Redesigning an 88-residue minibinder against a glyoxalase/bleomycin resistance family protein, one variant at a time

The target is a glyoxalase/bleomycin resistance protein/dioxygenase from Cupriavidus basilensis, and the sequence used may be only one domain of it. No lab affinity measurements support anything below: the structures and the binding outcomes alike were computed.

Target sequence: MEESMGEPFRYRELGYAALTVADLERSISFYRDLIGLELTGRTDGMAFMRCSSDHHNLVLYQGADPGLRRVAFELESRLEVDKAYRHFESRGLQPVEVECEECKALNQGRTFRVKEPASGLTFEFYAEVIQMIRPFTSSLDENRKTWPCSYWRKLV

Starting design: MSEEARELVEEGAKVLRSLGFMPSKEDIEEIAKAIAFNRNPAGDPFGDAKAFLSNPAFREIFSEEAVEAFREDFEDFEEALEEYRRRR

Modelled complex:
């Protein structure tokens, strides 16, 4: 079988990961103070952290079952999200649309998720994540302020 | 490359192939890290960091500079946090 059936949709990047954590405040301190991400915002039981102009590159959820919650690919446009949805549907992967209220809470556009059956990992595909006007600011010293995006992506 | 690191990268590639698209080699490596993380969640970022640092396979999928910086930052953060607790 061909390794790929062509490029069914165009992704932009691996945009963010979401984690469930046992102690939200402690995890915020870890990712902000040790890794150097910026806290973009928080709501009940959730925190958004960034290392770029994106609203988030990491999302933290307070919960009783800690672990990797999902890995999310940013696609080039809403049109590409539509194409990706059809692609996964045609492969029998049963994509699940994310409700409009949750997309708004995530500060991003149309979103769907797929659970990969062999690994059990949840993958998310989305477009149009809110871009922050205020430049990213790391808590790390000057020599390491440009690290967090590169460093973070290699550690998540 | 160690056998464990190669297996993680191959598993990442297999996961992405099962979705029917093949992203960059860097993204395959990120998925390999996600697979490894998902298998051994500590539920606490300090435990997760220690698990990552103690696994030689991660040294082969990450740049040496990133591994060293993470180790130094982790040690500094632990010390600072302990000092903060002593002041409370």
């Amino acid at each position: 079988m061909e390794e790929s059936m062509g490029e069914p949709f165009r992704y932009r990047e691996l945009g963010y990961a979401a984690l469930t954590v046992a102690d939200l405040e402690r995890s915020i301190s870890f990712y902000r103070d040790l890794i150097g991400l910026e806290l973009t915002g928080r709501t009940d039981g959730m925190a958004f952290m960034r290392c770029s102009s994106d609203h988030h590159n990491l999302v933290l959820y307070q919960g009783a079952d800690p672990g990797l919650r999902r890995v999310a690919f940013e696609l080039e446009s809403r049109l590409e999200v539509d194409k990706a949805y059809r692609h996964f549907e045609s492969r029998g992967l049963q994509p699940v649309e994310v409700e409009c209220e949750e997309c708004k809470a995530l500060n991003q556009g149309r979103t769907f998720r797929v659970k990969e059956p062999a690994s059990g990992l949840t993958f998310e595909f989305y477009a149009e994540v809110i871009q922050m006007i205020r430049p990213f600011t790391s808590s790390l010293d000057e020599n390491r302020k440009t690290w967090p995006c590169s460093y973070w992506r290699k550690l998540v | 490359m160690s056998e464990e690191a190669r297996e993680l990268v191959e598993e990442g590639a297999k996961v992405l192939r099962s979705l029917g698209f093949m992203p960059s080699k860097e993204d395959i490596e990120e998925i390999a890290k996600a697979i490894a993380f998902n298998r051994n969640p500590a539920g606490d970022p300090f435990g997760d960091a220690k698990a990552f640092l103690s696994n030689p396979a991660f040294r082969e999928i990450f740049s040496e500079e990133a591994v060293e910086a993470f180790r130094e930052d982790f040690e500094d953060f632990e010390e600072a946090l302990e000092e903060y607790r002593r002041r409370r």

The starting design was a small helical protein, modelled across a largely greasy face of the target. Its helix 1 placed V15, L16 and L19 against the target's F73, F88, E116 and F123, while S18 hydrogen-bonded to R91 and E116. In the loop that follows, F21 sat among the target's F9, Y11, F73 and F125. Helix 2 ran past L14, L68, L121 and R153, with D27 hydrogen-bonded to Y11. Further along, D44 paired with R26, P45, F46 and A49 leaned on F30, and helix 5 reached L34 and R144 through F74 and D73. This was the first baseline. Each variant below was compared with the baseline of its moment, and replaced it only when predicted to be better.

1. The first variant carried S18R, L19V and M22H, and it came out behind in the prediction, so the baseline stayed. In the baseline, helix 1 residue S18 hydrogen-bonded to the target's R91 through its backbone and also to E116. L19 made a backbone hydrogen bond to H87 and lay against F88, E116 and F123, while M22, in the loop, only came near E3. The model gave no dependable placement for the variant, so its new contacts can't be read. V is smaller than L and may have filled the space at 19 less well, but three replacements came together and none can be singled out.

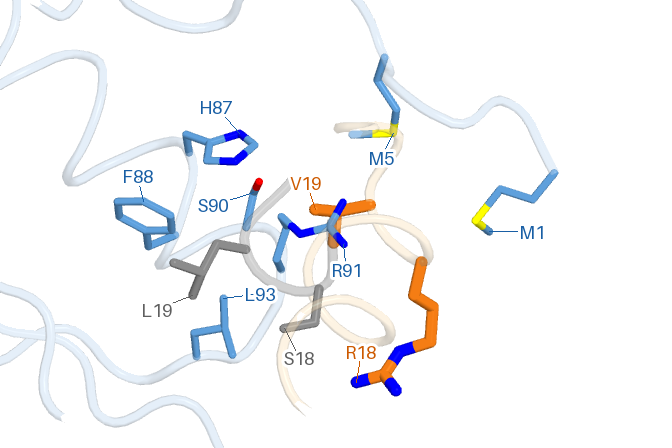
Close-up of S18R and L19V laid onto the earlier design's pose, with the old side chains gray, the new ones orange and target residues including H87, F88 and R91 blue. The close-ups each come from a single predicted structure, whose polar contacts are dashed; only those that persist from model to model count as bonds in the text.

2. Next came L19I with K33E, a variant predicted to bind more weakly than the baseline, which was kept. L19 was the same helix 1 residue, set against the target's F88, E116 and F123. K33, on helix 2, had no lasting contact with the target. Again the modelled pose was too uncertain to interpret. I is as greasy as L but branches differently, which perhaps suited this spot less; the charge reversal at 33 could equally have contributed.

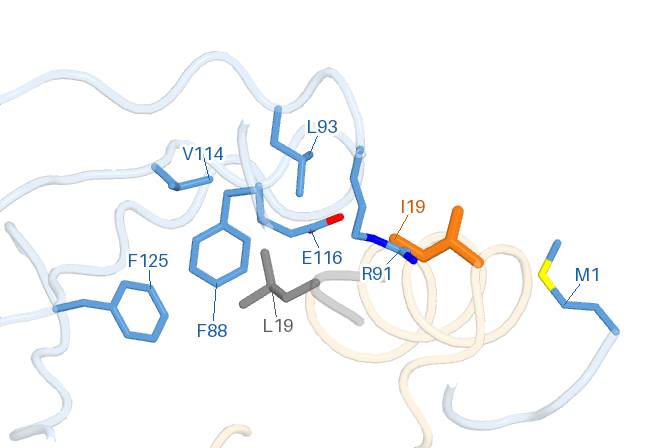
Close-up of L19I laid onto the earlier design's pose, with target residues including F88, R91, E116 and F125.

3. V15H, A34S and A69L were combined in the next variant, which was expected to reduce affinity by a wide margin. The baseline did not change. V15, on helix 1, had rested on the target's E116 and F123. A34, on helix 2, sat at the edge of L68 and V71, and A69, on helix 5, was just within reach of R144 and W147. No reliable pose emerged for the variant. One plausible factor is that H is more polar than V, a poor match for F123, though the trio can't be separated.

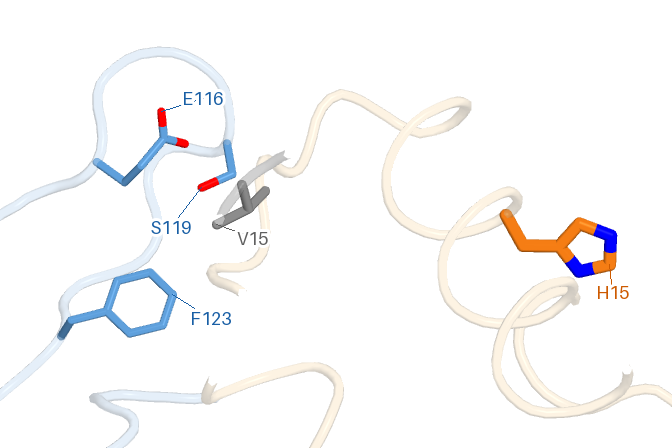
Close-up of V15H laid onto the earlier design's pose, with the target's E116, S119 and F123.

4. With V15I, A34L and F58M in place, the variant was predicted to improve binding, and it became the new baseline. I15 kept the contacts with the target's E116 and F123 and added S119. L34 now lay against A17 and V71, where A34 had made only marginal contact. F58, on helix 4, had no steady target contact, and neither did M58. Elsewhere P23 gained F73, while L16 and D27 lost it. The larger greasy side chains at 15 and 34 probably covered more of the target's nonpolar surface, but the share of each is unknown.

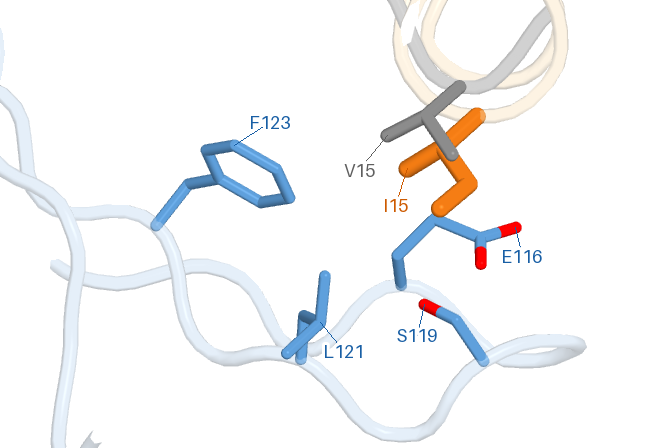
Close-up of V15I, with the target's E116, S119, L121 and F123.

5. The variant with I15V, P23E and N38I was predicted to impair binding severely, so the baseline held. I15V undid one of the replacements just adopted, giving up the larger side chain beside the target's E116, S119 and F123. P23, in the loop after helix 1, had rested on Y11 and F73, and N38, on helix 2, on L68. The variant's own interface was not resolved with any certainty. A charged E facing the aromatic Y11 and F73 seems a likely liability, but the other two changes may have mattered as well.

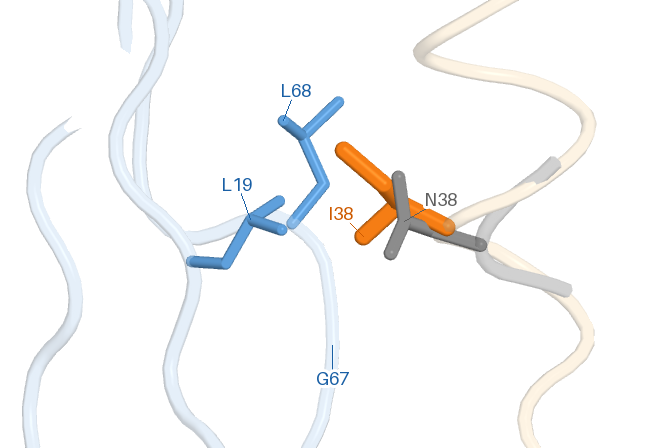
Close-up of N38I laid onto the earlier design's pose, with the target's L19, G67 and L68.

6. Two helix 2 replacements, K33R and I35Y, made up the next variant; it fell far behind in the prediction and was dropped. K33 had only grazed the target's V156, whereas I35 was in firm contact with L121. The model could not place the variant convincingly. Y is bulkier and more polar than I, so the space beside L121 may not have accommodated it, though this pair alone can't show which replacement did the harm.

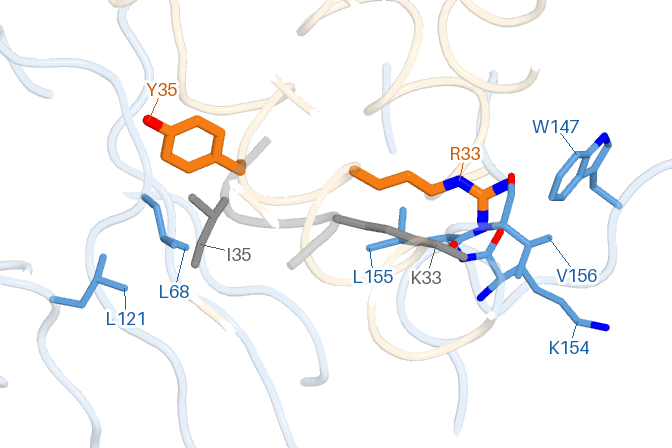
Close-up of K33R and I35Y laid onto the earlier design's pose, with target residues including L68, L121, K154 and V156.

7. F21L, L34H and F37M went in together, and the variant was predicted to bind much more weakly. The baseline stayed. F21, in the loop, had been surrounded by the target's F9, Y11, F73 and F125. L34, on helix 2, had covered A17 and V71, and F37 had come close only to Y31. The new interface could not be read from the model. Putting a polar H where L34 had met greasy A17 and V71 is one probable cost, but not one that can be isolated.

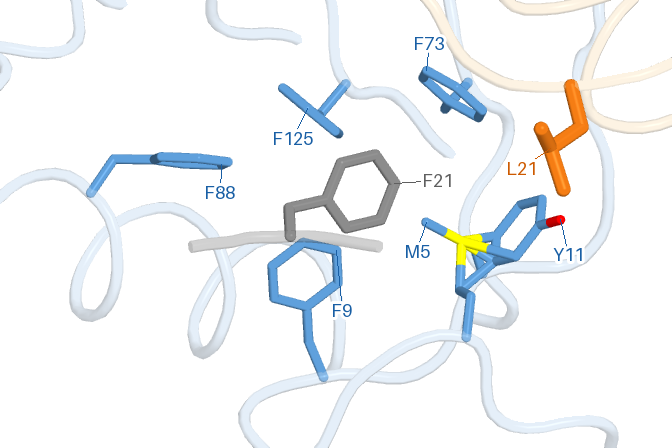
Close-up of F21L laid onto the earlier design's pose, with target residues including F9, Y11, F73 and F125.

8. G20Y and D27H were tested as a pair, and the variant was expected to reduce affinity greatly; it was not adopted. G20, in the loop, had made a backbone hydrogen bond to the target's H87. D27, on helix 2, did several jobs: it hydrogen-bonded to Y11, lay against Y11 and L14, and formed a salt bridge with R153. No trustworthy pose came back. H lacks the negative charge of D, so the pairing with R153 was probably lost, while the much larger Y at 20 may have added trouble of its own.

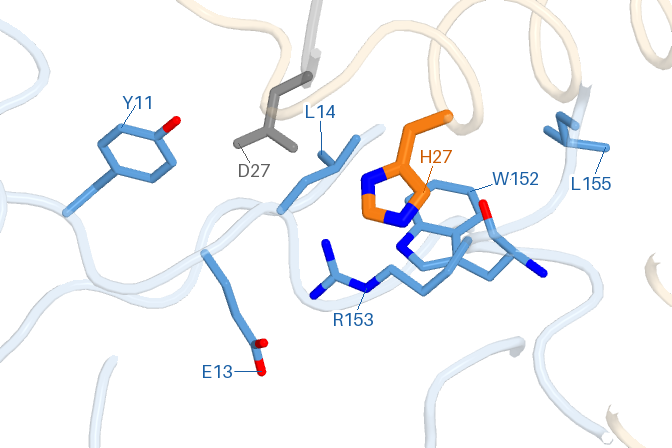
Close-up of D27H laid onto the earlier design's pose, with target residues including Y11, L14 and R153.

9. In the variant bearing D44N and E60M, predicted binding diminished sharply, and the baseline was retained. D44, in the loop before helix 3, was only near the target's S27 in the current baseline, although it had paired with R26 in the starting design. E60, on helix 4, had no steady contact. The variant's pose was too doubtful to help. Losing a negative charge near R26 may have hurt, but the listed contacts do not really account for so large a drop.

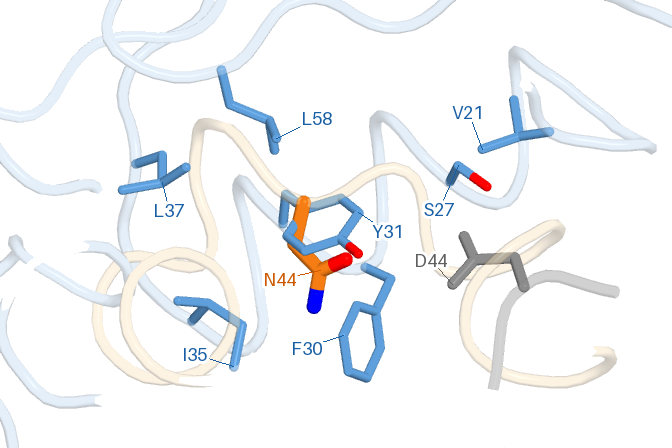
Close-up of D44N laid onto the earlier design's pose, with target residues including S27, F30 and Y31.

10. I15Y, D27A and E60W formed the next variant, which came out far behind in the prediction. The baseline was unchanged. I15 had been settled against the target's E116, S119 and F123, D27 had held Y11 and R153, and E60 had touched nothing steadily. The model offered no firm arrangement for the variant. A can neither form a salt bridge with R153 nor hydrogen-bond to Y11 through its side chain, a likely loss, but the bulky Y at 15 and W at 60 were changed at the same time.

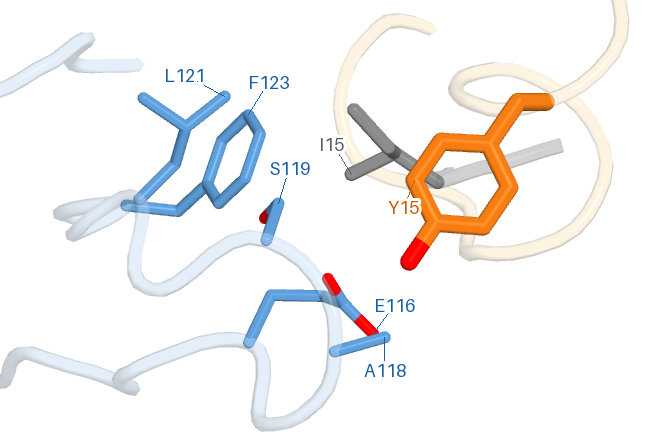
Close-up of I15Y laid onto the earlier design's pose, with target residues including E116, S119 and F123.

11. S18E plus F37W gave a variant predicted to bind about as well as the baseline, and it was not carried forward. E18 kept the backbone hydrogen bond to the target's R91 but lost the one to E116. W37 lay against L19, G67 and L68, where F37 had only approached Y31. L34 also picked up V156, and P41 picked up P66 and G67. The added aromatic surface was perhaps offset by setting one acid near another, E18 near E116.

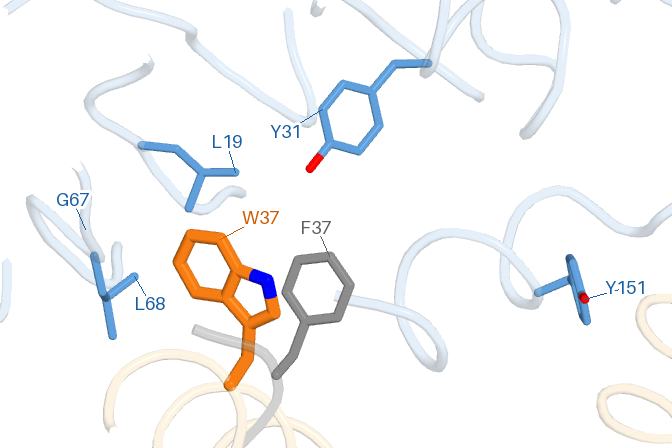
Close-up of F37W, with target residues including L19, Y31, G67 and L68.

12. L16E, S24G and F70H were introduced together, and the variant was predicted to impair binding strongly; the baseline stood. L16, on helix 1, had faced the target's F123. S24, in the loop, had hydrogen-bonded to Y11 through both backbone and side chain, and F70, on helix 5, had rested on L34 and W147. The modelled complex was not dependable enough to show replacement contacts. A charged E opposite F123 is an unfavorable match and a reasonable suspect, alongside two other changes at contact positions.

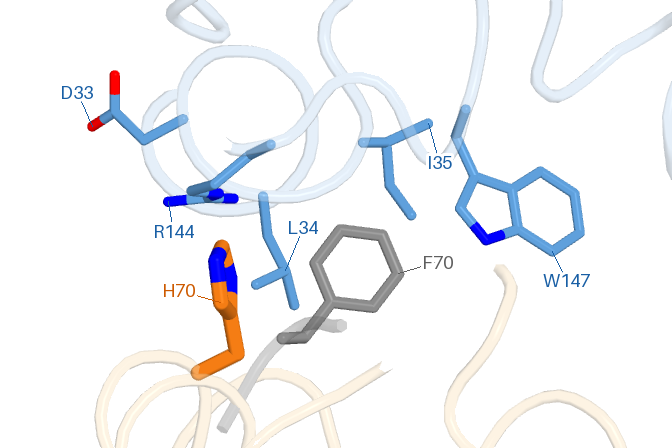
Close-up of F70H laid onto the earlier design's pose, with target residues including L34, R144 and W147.

13. The variant with E30L, I61F and L81Y was predicted to bind more tightly and took over as the baseline. E30, on helix 2, had touched only the target's R153; L30 reached L14 and W152 as well. Y81, on helix 5, lay against R26, where L81 had no steady contact, and position 61 on helix 4 had none before or after. D27 gained a hydrogen bond to the backbone of L14 but no longer lay against Y11. A greasy L probably suited L14 and W152 better than a charged E, though Y81 may have helped too.

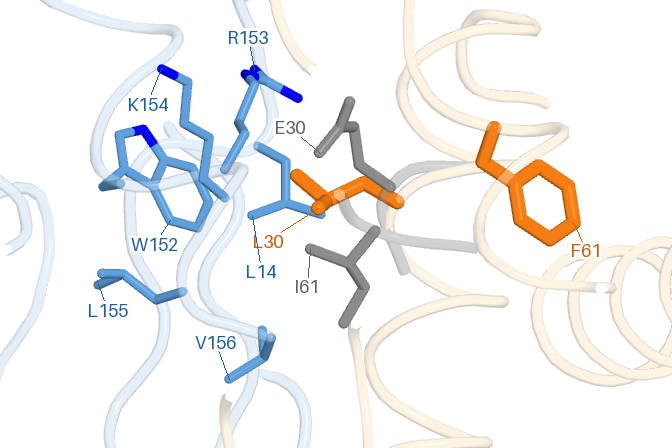
Close-up of E30L and I61F, with target residues including L14, W152 and R153.

14. L19F and P41E were paired next, and the variant was expected to reduce affinity by a large amount, leaving the baseline in place. F19 kept every contact of L19, including the backbone hydrogen bond to the target's H87, and added F125. E41, in the loop after helix 2, lost P41's contacts with P66 and G67. S18 lost its hydrogen bond to E116, G20 its backbone bond to H87, and F77 its contact with F30, while F70 gained F30. Swapping a nonpolar P for a charged E may have cost the hold on P66, but the larger F19 can't be cleared.

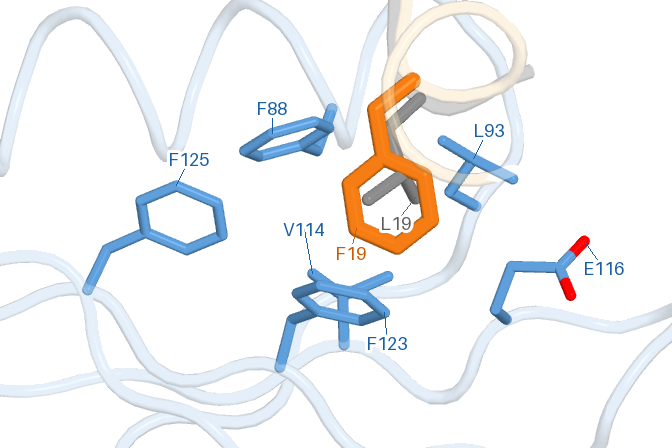
Close-up of L19F, with target residues including F88, E116, F123 and F125.

15. F21M together with A66E came out ahead in the prediction, and this variant became the baseline. M21 touched the same four target residues as F21 had: F9, Y11, F73 and F125. E66, on helix 5, came only marginally close to W147. D27 regained contact with Y11 and Y81 added S29, yet G20 lost its backbone bond to H87, P23 its contact with Y11, and S24 its side-chain hydrogen bond to Y11. M is greasy enough for this aromatic group, which may be why it was tolerated, but the contacts do not explain the gain.

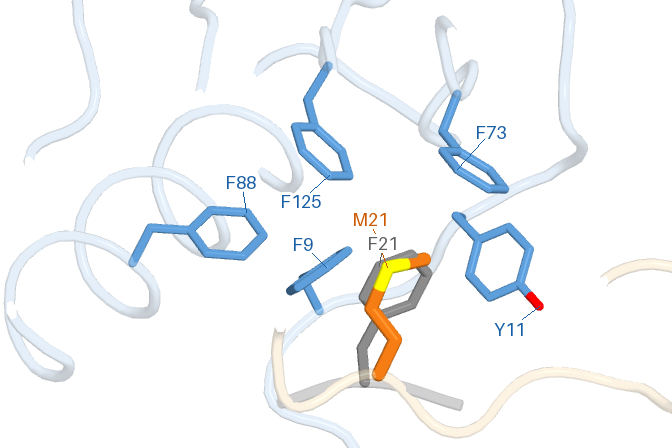
Close-up of F21M, with target residues including F9, Y11, F73 and F125.

16. M21T and E26V were then tried, and the variant was predicted to diminish binding markedly, so it was set aside. T21 hydrogen-bonded to the target's E7 and Y11 but no longer touched F9, F73 or F125. Position 26, on helix 2, had no steady contact with either residue. L16 lost F73, and D27 lost both its hydrogen bond to Y11 and its contact with that ring. New contacts from I31 to F123, F62 to Y151 and E66 to K154 did not make up for this. T is smaller and more polar than M, probably a poor substitute among aromatic rings.

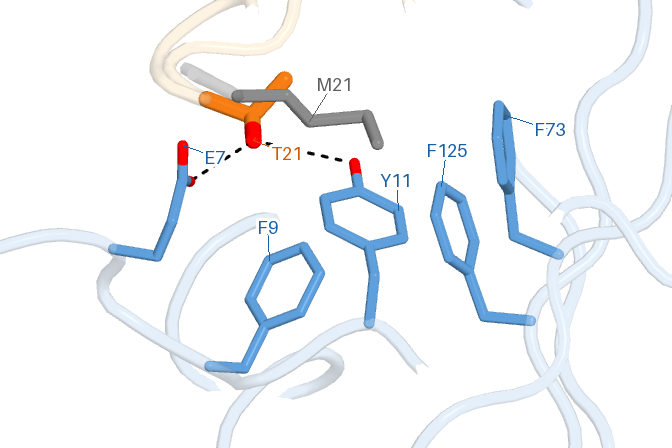
Close-up of M21T, with target residues including E7, F9, Y11, F73 and F125.

17. K33R returned, this time with A42T, and the variant was predicted to boost binding; it became the baseline. K33 had no steady contact, whereas R33 hydrogen-bonded to the backbone of the target's R153 and K154 and lay against K154. Position 42, in the loop after helix 2, stayed at the margin of P66. R can make more hydrogen bonds than K, which may explain the gain. It also suggests that I35Y was the likelier problem when K33R was first tried, though A42T was present only here.

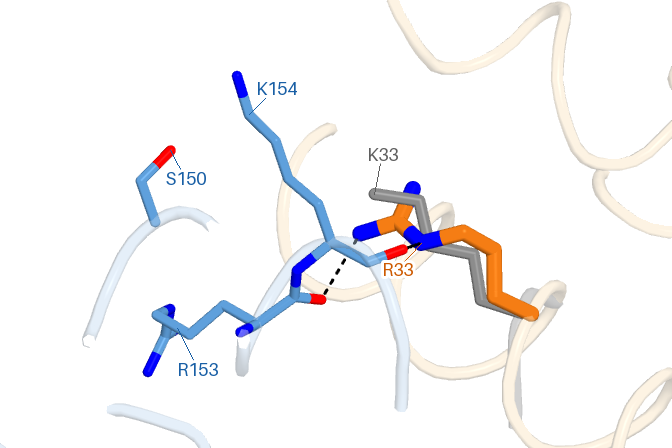
Close-up of K33R, with the target's S150, R153 and K154.

That last baseline was the best design overall, predicted to bind far better than the starting one. It differs by V15I, F21M, E30L, K33R, A34L, A42T, F58M, I61F, A66E and L81Y.

Final design: MSEEARELVEEGAKILRSLGMMPSKEDIELIARLIAFNRNPTGDPFGDAKAFLSNPAMREFFSEEEVEAFREDFEDFEEAYEEYRRRR

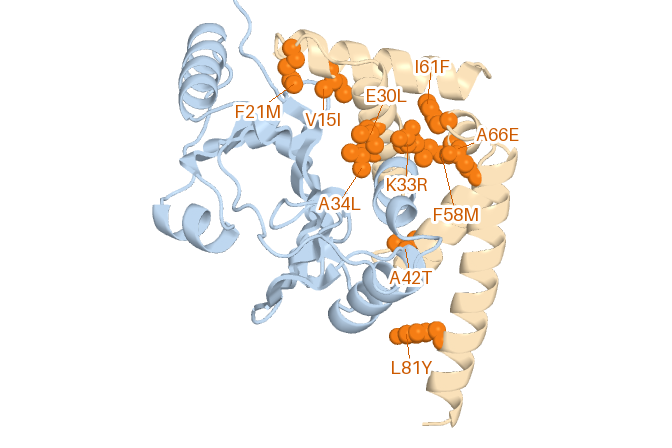
The whole final complex, with the target pale blue, the binder pale orange and the side chains that differ from the start shown as orange spheres.

What this target appears to want is a greasy core with a few well-placed polar partners around it. On helix 1, the predictions favored I at 15, against E116, S119 and F123, over V, H or Y, and L at 19 over V, I or F, although every one of those comparisons included other replacements. L16 also belongs to this greasy patch. Position 21 needs a sizeable nonpolar side chain among F9, Y11, F73 and F125: M and F both served, while T did badly, as did L in mixed company.

On helix 2, L suited 30 and 34, beside L14 and L68, and the variants with S or H at 34 lost ground. An acid at 27 is worth keeping for Y11, since the variants with H or A there fared poorly. R at 33 looks useful for the backbone of R153 and K154. P at 23 and 41 is safer than E, as far as combined replacements can tell.

Toward the far end, aromatic residues such as F46, F70, F74 and F77 cover F30 and L34, while acids answer the target's basic residues: D44 and E82 pair with R26, D73 with R144 and E66 with K154. The binder's R85 sits near R26 with the same charge, so a neutral or acidic residue there would be a sensible but untested idea. Above all, the predictions favor avoiding charged or small polar side chains against the aromatic patch, and avoiding the loss of acids that face R26 or Y11.